# Minibinder design against a Polycladospora coralii NUDIX domain-containing protein

The target was a NUDIX domain-containing protein from Polycladospora coralii.

Target sequence: MRSLMIEEDRSKSVHLEIIPSVLIFNPSGQVLLRKDAYGDWDLPSGICKGNETLTKTLLIEVYEQTGLVIEDARFIQTTLHKRVGLESYIISAVYVASQVKGLRSKGPNLKYVDVDKLPPHISAIIKTYLKETFFPPRRS

Starting binder: MSDEEVEETYEELMELAREIEERFGFKVKFTATVFRDDDDDDDDDEPTVQLRMDMTEEQFEEVIDFLYDFFNR

Predicted structure:
Amino acid sequence: MRSLMIEEDRSKSVHLEIIPSVLIFNPSGQVLLRKDAYGDWDLPSGICKGNETLTKTLLIEVYEQTGLVIEDARFIQTTLHKRVGLESYIISAVYVASQVKGLRSKGPNLKYVDVDKLPPHISAIIKTYLKETFFPPRRS
Amino acid sequence: MSDEEVEETYEELMELAREIEERFGFKVKFTATVFRDDDDDDDDDEPTVQLRMDMTEEQFEEVIDFLYDFFNR
């Protein structure tokens, strides 16, 4: 059995979703997560399809999910995920919000989480962002 | 999920990385991490492979159509 092969589920086509996602911190330095349709906690995000820009998708979907208006956001990294054994790929285009406005929604699908309690894939994104913000890679 | 399946997934993603460099002419640093899921016991405990691709937003926008083509054939 090989990667990308769950023999019965393997097909000749692979589905890709490109998902702009955003890091939103509160003043305490916690990260906003939302519960997705599968019950998993993840960054606020949207599915980019067709002719929409990444940032347009992000702004619309984050407002729908959280009630927050992103006034400024910066692209920080691209990550690609595949669940091994599934024939689907997700590419997250990750932004960090520098300013947001609006009523912060509260409910069972939104929470602020301490950085040291984040899911591993989100924790890795944040570690990279913080490292590159305070110790930028060498760029001659 | 077997270690062989993880390795083959990693190699396919690294081929994607090489194709991007070849076709678009910019170097992209790639870092692959395998996560064993231990956060909540949902119905799927398959490990995930995450590839970080160091590119600017402008570079990513250039490759989006290629990414769709690559993953759809």
């Amino acid at each position: 059995m090989r990667s990308l092969m769950i023999e019965e589920d393997r097909s000749k086509s692979v589905h890709l979703e490109i998902i702009p996602s955003v890091l939103i911190f509160n003043p305490s330095g916690q990260v906003l997560l939302r519960k997705d349709a599968y019950g998993d906690w993840d960054l606020p995000s949207g599915i980019c399809k067709g002719n929409e820009t990444l940032t347009k998708t992000l702004l619309i979907e984050v407002y729908e999910q959280t009630g927050l208006v992103i006034e400024d956001a910066r692209f920080i990294q691209t990550t690609l995920h595949k669940r091994v054994g599934l024939e689907s790929y997700i590419i997250s285009a990750v932004y960090v919000a520098s300013q947001v406005k609006g009523l912060r929604s509260k409910g069972p699908n939104l929470k602020y989480v301490d950085v040291d309690k984040l899911p591993p894939h989100i924790s890795a994104i944040i570690k990279t962002y913080l490292k590159e913000t305070f110790f930028p890679p060498r760029r001659s | 999920m077997s270690d062989e399946e993880v390795e083959e997934t990693y190699e396919e993603l690294m081929e994607l990385a090489r194709e991007i460099e070849e076709r678009f002419g910019f170097k992209v640093k790639f870092t692959a991490t395998v996560f064993r899921d231990d956060d909540d016991d949902d119905d799927d405990d398959e490990p995930t492979v995450q590839l970080r691709m160091d590119m600017t937003e402008e570079q990513f926008e250039e490759v989006i159509d290629f990414l769709y083509d690559f993953f759809n054939r």

Every structure and binding effect described here was predicted by computation, not measured.

## Design 1: E8D, M55P, N72L

The E8D, M55P, N72L variant was predicted to perform far worse than the starting binder, the initial running best. No reliable binding arrangement emerged. E8 had made no lasting contact, while M55 had grazed target F75 and T78, and N72 target residues 13–15. Proline may have distorted the backbone after strand 2, but its effect was not isolated.

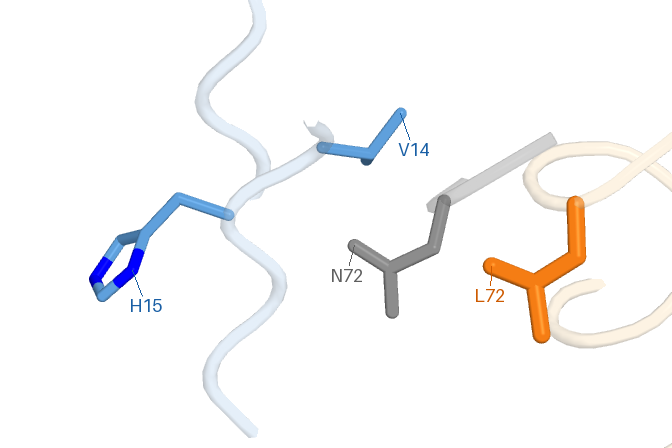
N72L beside target V14 and H15, with the old side chain gray, the new one orange and target residues blue. Each close-up shows one of several predicted models, with close polar atoms joined by dashes; only those that persist from model to model count as bonds in the text.

## Design 2: I64V

For I64V, the predicted outcome was a loss of affinity. In helix 2, isoleucine had rested against target I18 and L54, whereas valine reached only I18. The shorter side chain probably left this hydrophobic patch underfilled.

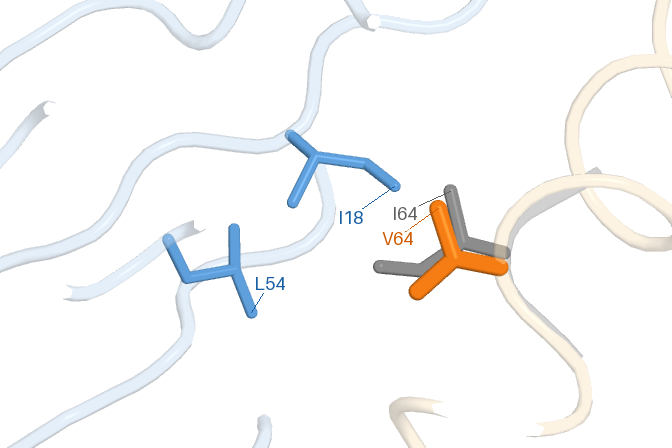
I64V with target I18 and L54.

## Design 3: E8Y, D42G, R73W

Relative to the running best, E8Y, D42G and R73W together were predicted to weaken binding. Position 8 in helix 1 and loop position 42 made no lasting contact before or after, and tryptophan lost the terminal arginine's faint touch on target K12. These small changes did not explain the result.

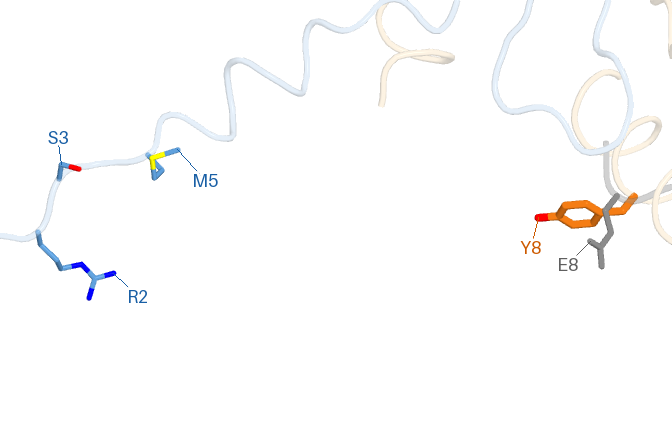
E8Y with target R2, S3 and M5.

## Design 4: R73K

The R73K variant was predicted to perform on par with the running best and was not kept. The terminal residue stayed positive and traded a glancing contact with target K12 for one with R10, suggesting it contributed little.

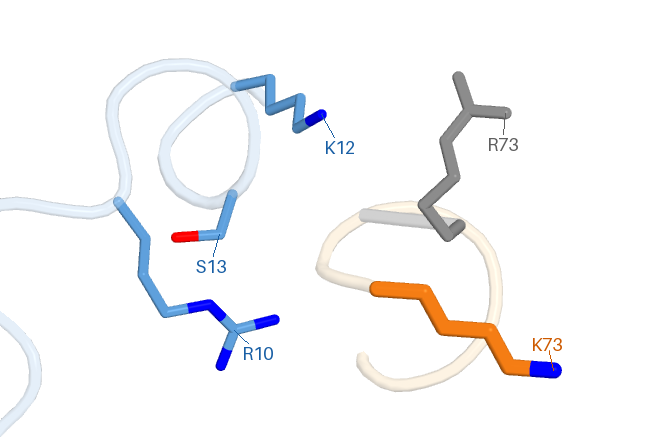
R73K with target R10, K12 and S13.

## Design 5: I64W

I64W brought a predicted loss of affinity. Tryptophan met the same target residues as isoleucine, I18 and L54, so its bulk added no partner. With valine also faring worse, the site appeared to prefer an intermediate size.

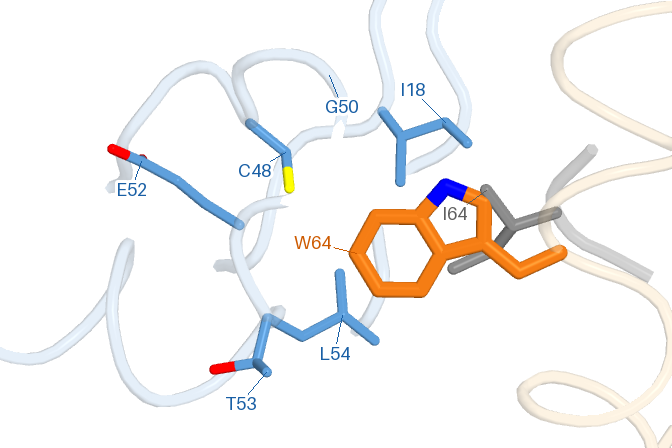
I64W among target I18, C48 and L54.

## Design 6: Q50M

Q50M was predicted to bind better and became the running best. In strand 2, glutamine had lain against target T79 and H81; methionine kept H81 and reached T128 on a target helix. A flexible, nonpolar side chain plausibly suited this junction of strand and helix. Binder T33 also gained a hydrogen bond to target E132, while binder T9 and F35 met target V84 and I125, respectively.

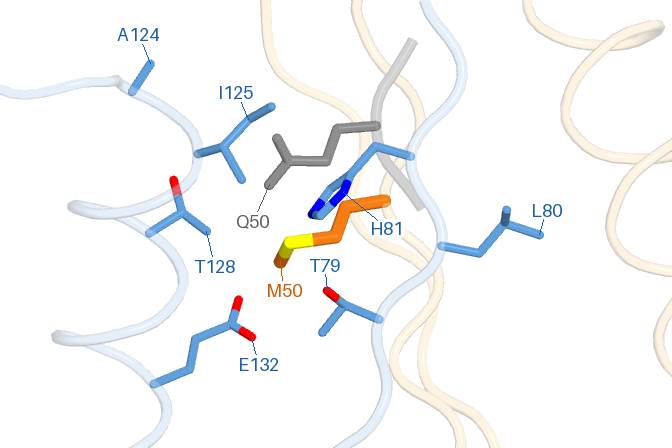
Q50M with target T79, H81 and T128.

## Design 7: F30L, T31I, F71L

The F30L, T31I, F71L variant was predicted to perform far better and became the running best. In strand 1, position 30 still made no lasting contact, while isoleucine at 31 newly leaned against target E132. In helix 2, leucine at 71 kept target V14 and Y89 but let go of L16.

The binder settled differently, forming salt bridges from its E12 to target K82 and its K29 to target E132, and bringing its T48 against target I125. These replaced the contacts that T9, T33 and F35 had just gained. No single substitution could be credited.

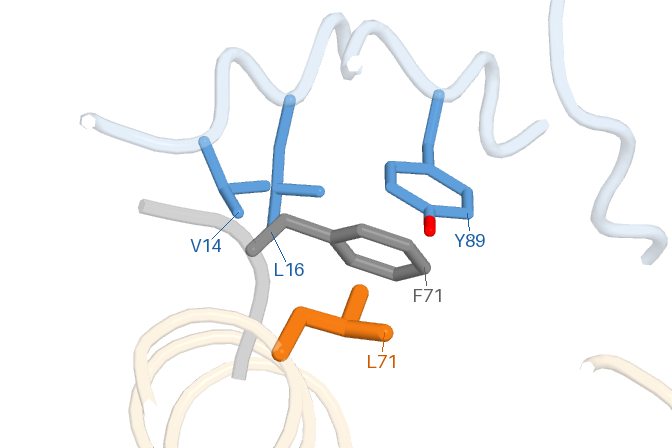
F71L with target V14, L16 and Y89, the old binder overlaid on the new pose.

## Design 8: T48L

For T48L, the prediction was essentially unchanged affinity, and threonine stayed. Leucine in this loop preserved the contacts with target I125 and T128 and added H81, but the extra nonpolar surface brought no evident benefit.

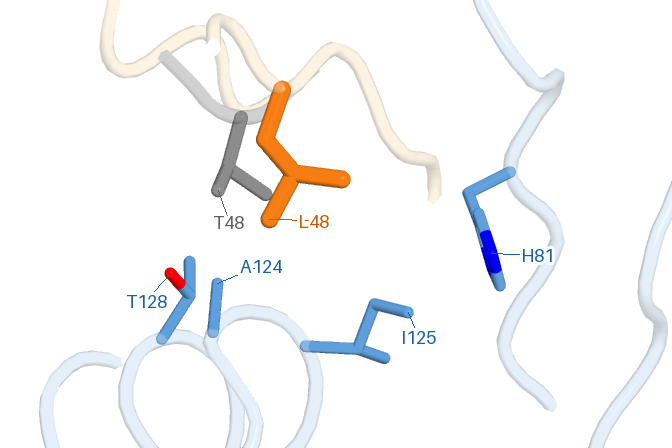
T48L with target H81, I125 and T128.

## Design 9: L13F, R52M, M55I

Together, L13F, R52M and M55I were expected to make binding far weaker. In helix 1, phenylalanine extended beyond target L80 to H81, K82 and Y89, while isoleucine at 55 kept T78 but lost F75. In strand 2, R52 had hydrogen-bonded to target T133 and the backbone of E132, which methionine's side chain could not do. The binder moved, and its K29 and I31 left target E132. Losing the arginine was a plausible but untested cause.

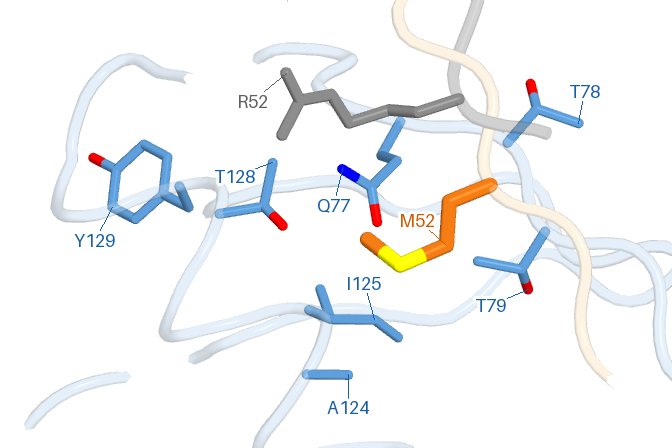
R52M with target Q77, T79, A124 and T128.

## Design 10: E46W, Y68V, L71Y

The E46W, Y68V, L71Y variant was predicted to perform worse than the running best. The loop tryptophan reached target R83, V84 and L86, and tyrosine at 71 retained V14 and Y89. However, valine only brushed target L16, where Y68 had sat firmly. Binder E12 also lost its salt bridge and R52 its bond to target T133, losses that may have outweighed the new loop contacts.

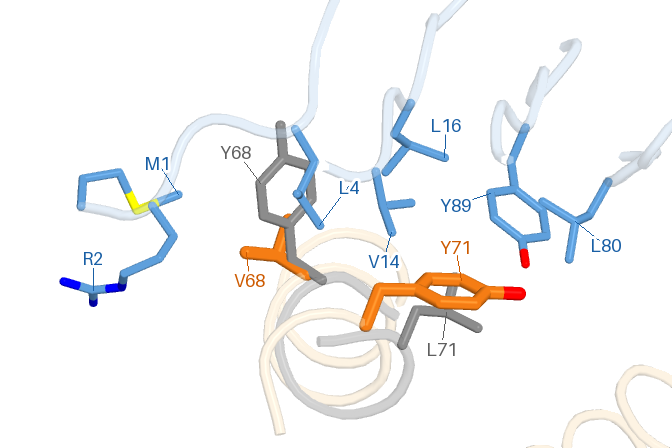
L71Y and Y68V with target V14, L16 and Y89.

## Design 11: K29R, F60W, L71Y

K29R, F60W and L71Y gave a predicted loss of affinity. Arginine did not maintain the salt bridge to target E132, despite having lysine's charge. In helix 2, F60 had nestled among target I18, L54, F75, I91 and A93; tryptophan gave up I18, added T78 and hydrogen-bonded to Y95. Tyrosine at 71 exchanged target V14 and Y89 for L16. The larger side chains may have forced the accompanying repositioning of the binder.

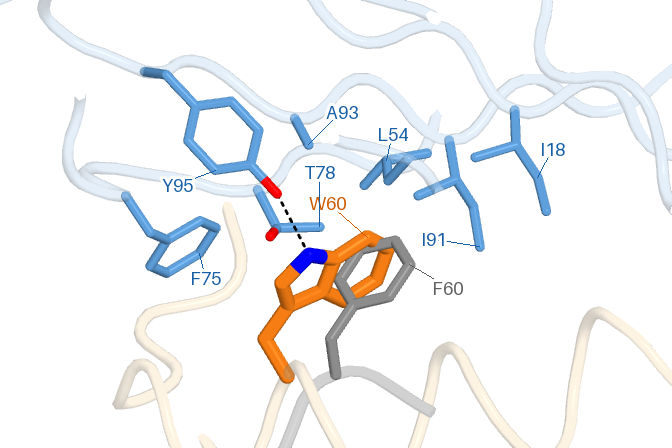
F60W among target I18, L54, F75, I91 and Y95.

## Design 12: I31W

Relative to the running best, I31W was predicted to bind far worse. Tryptophan only skimmed target E132, where isoleucine had fitted closely. The binder shifted, and its R52 lost both target Y129 and the bond to the E132 backbone. The large ring apparently could not be accommodated beside this helix.

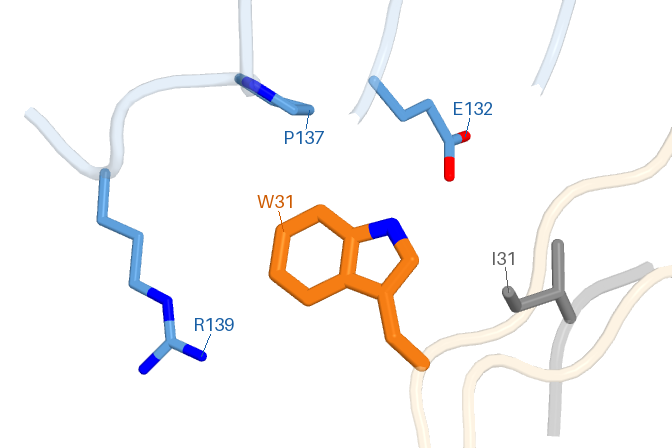
I31W with target E132, P137 and R139, the old binder overlaid on the new pose.

## Design 13: E61D

The E61D variant was predicted to match the running best and was not kept. This helix 2 glutamate had no lasting partner, and aspartate merely grazed target M1, consistent with a peripheral position.

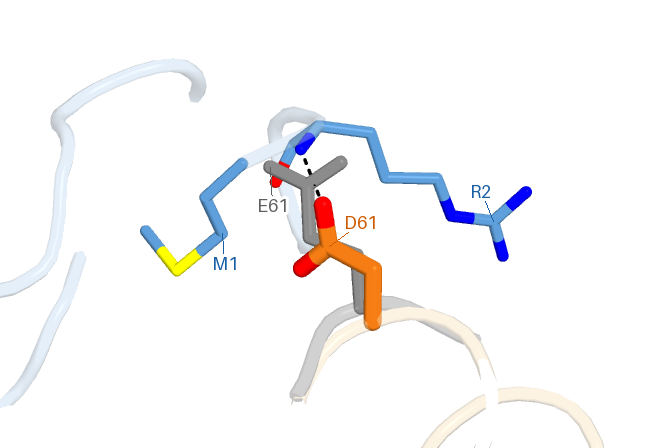
E61D near target M1 and R2.

## Design 14: M53Y

For M53Y, the predicted outcome was a large loss of affinity. Tyrosine preserved strand 2's backbone pairing with target T78, traded contact with T79 for L80 and added a hydrogen bond involving Q77. Yet the binder moved, losing the E12 and K29 salt bridges and I31's contact with target E132. The rigid ring probably fitted the strand junction less well than methionine.

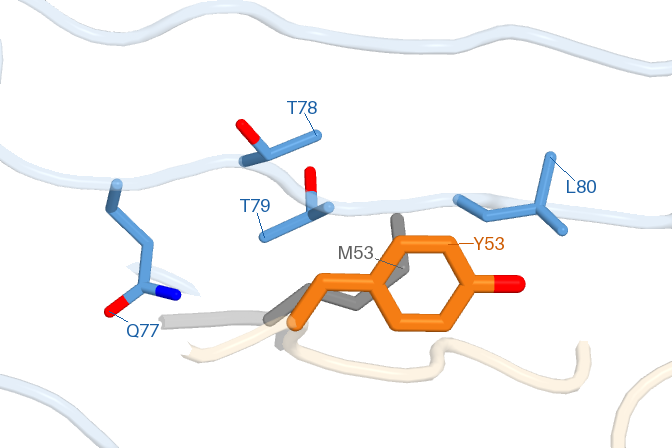
M53Y with target Q77, T78, T79 and L80.

## Design 15: L13Y

L13Y was expected to bind about as well as the running best, so leucine stayed. Tyrosine added target H81 and Y89 to the L80 contact and hydrogen-bonded to the K82 backbone. Binder D41 and D45 formed salt bridges to target K131 and K127, but binder T9 and E12 lost target K82, and L67 lost target L80. Gains and losses seemed to cancel.

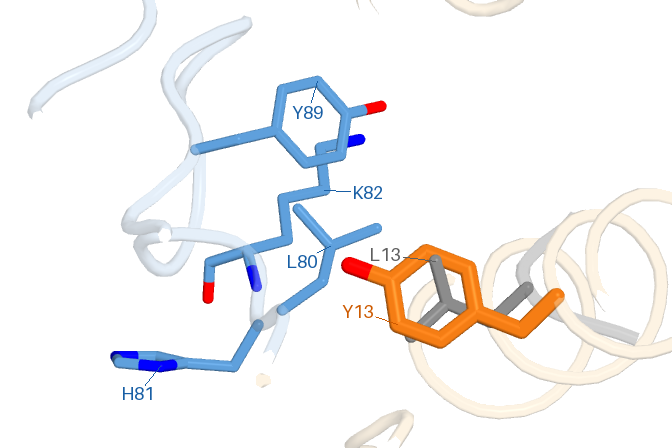
L13Y with target L80, H81, K82 and Y89.

## Design 16: L51Y

The L51Y variant was predicted to perform far worse. Tyrosine retained strand 2's backbone pairing with target L80 and added side-chain contact there. As with M53Y, however, the binder was displaced, and its E12, K29 and I31 lost their partners. This again suggested little room for an aromatic ring on that face of the strand.

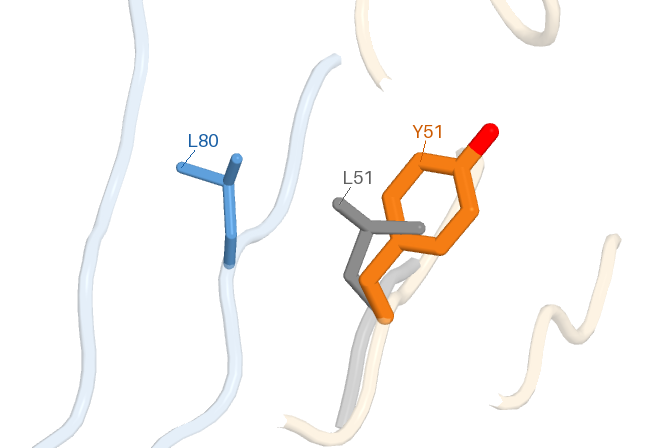
L51Y beside target L80.

## Design 17: D44S, E57Y, I64W

D44S, E57Y and I64W brought a large predicted loss of affinity. Loop position 44 remained unengaged. At the start of helix 2, tyrosine kept target F75 but lost glutamate's hydrogen bond to Y95. Tryptophan at 64 added target L4 and L16 to I18 and I91, yet the binder moved and its E12 and K29 salt bridges broke. I64W had already been unfavorable alone and may have contributed here.

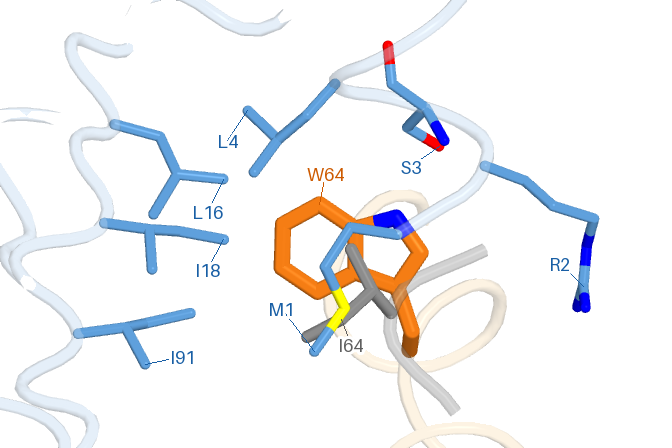
I64W with target L4, L16, I18 and I91.

## Design 18: D3R, L13F, L67I

The combination of D3R, L13F and L67I was predicted to bind better and became the running best. Position 3 in helix 1 stayed clear of the target. Phenylalanine at 13 added target H81 and Y89 to L80, while isoleucine at 67 in helix 2 switched from L80 to I91, a good chemical match for its nonpolar side chain. Binder D45 gained a salt bridge to target K127 as E12 lost its own to target K82. Credit remained unresolved, since L13F had also appeared in the much poorer design 9.

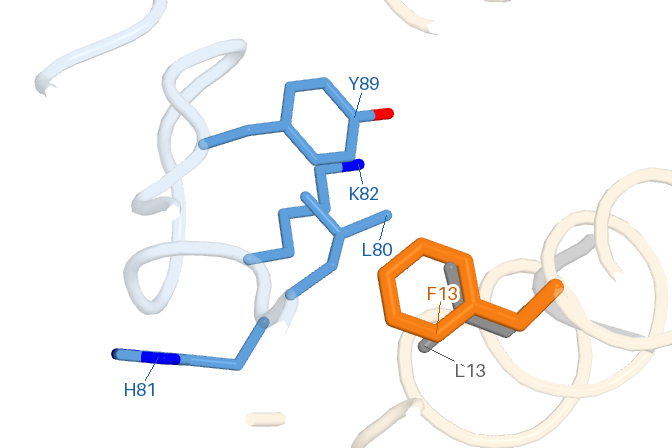
L13F with target L80, H81, K82 and Y89.

## Design 19: M55N, E57L, I64L

The M55N, E57L, I64L variant was predicted to perform on par with the running best and was not kept. Asparagine stayed against target F75 and hydrogen-bonded to T78. Leucine at 57 kept F75 but lost Y95, while leucine at 64 touched target I18 as well as I91. The changes may have offset one another.

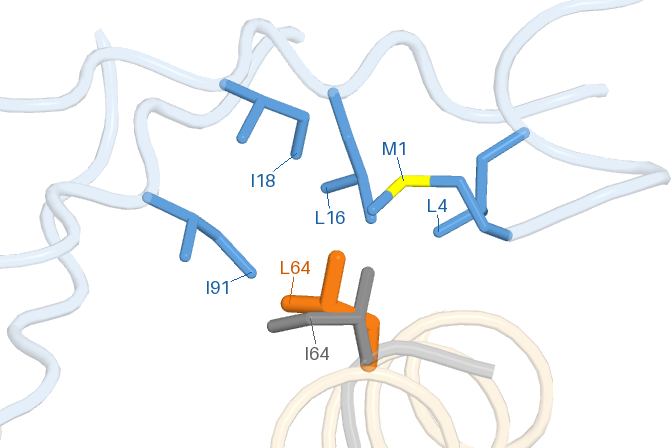
I64L with target L16, I18 and I91.

## The best design and what the target favors

Design 18 was the best overall, with a confidently modelled interface and far better predicted binding than the start. It carried D3R, L13F, F30L, T31I, Q50M, L67I and F71L.

Final binder: MSREEVEETYEEFMELAREIEERFGFKVKLIATVFRDDDDDDDDDEPTVMLRMDMTEEQFEEVIDFIYDFLNR

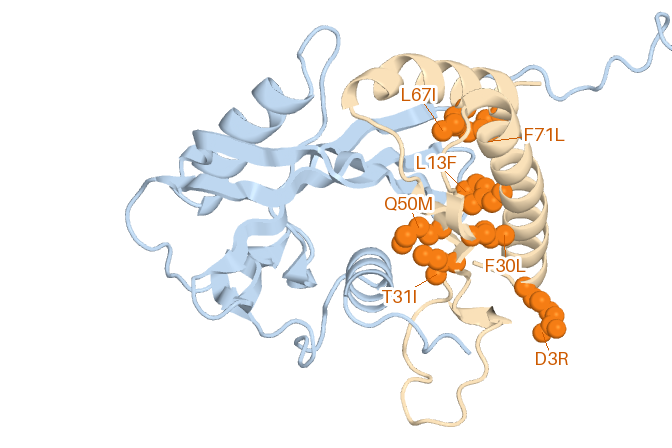
The final complex, with the target pale blue, the binder pale orange and side chains that differ from the start as orange spheres.

The predictions favored a binder strand paired with the target's edge strand, through the backbones of binder L51 and M53 to target L80 and T78. Leucine and methionine suited those positions, whereas tyrosine at either was strongly disfavored. Methionine at 50 was the only substitution to improve predicted binding on its own.

Helix 2 covered the target's hydrophobic face, with F60 among target I18, L54, F75, I91 and A93, and Y68 against target L16. The best design had medium aliphatic side chains at 64, 67 and 71. At 64, valine and tryptophan were disfavored, while leucine was tolerated in combination. Helix 1 accepted an aromatic residue at 13, beside target L80 and Y89, though it had no demonstrated benefit alone.

Around target E132 and T133, the favored arrangement combined K29's salt bridge, R52's hydrogen bonds and a compact isoleucine at 31, where tryptophan was strongly disfavored. The evidence for K29 and R52 came from combined substitutions and was less direct. Binder positions 48, 61 and 73 tolerated the single substitutions tried. Overall, the predictions favored well-fitted side chains and argued against bulky rings that added local contacts while pulling the binder away from target E132.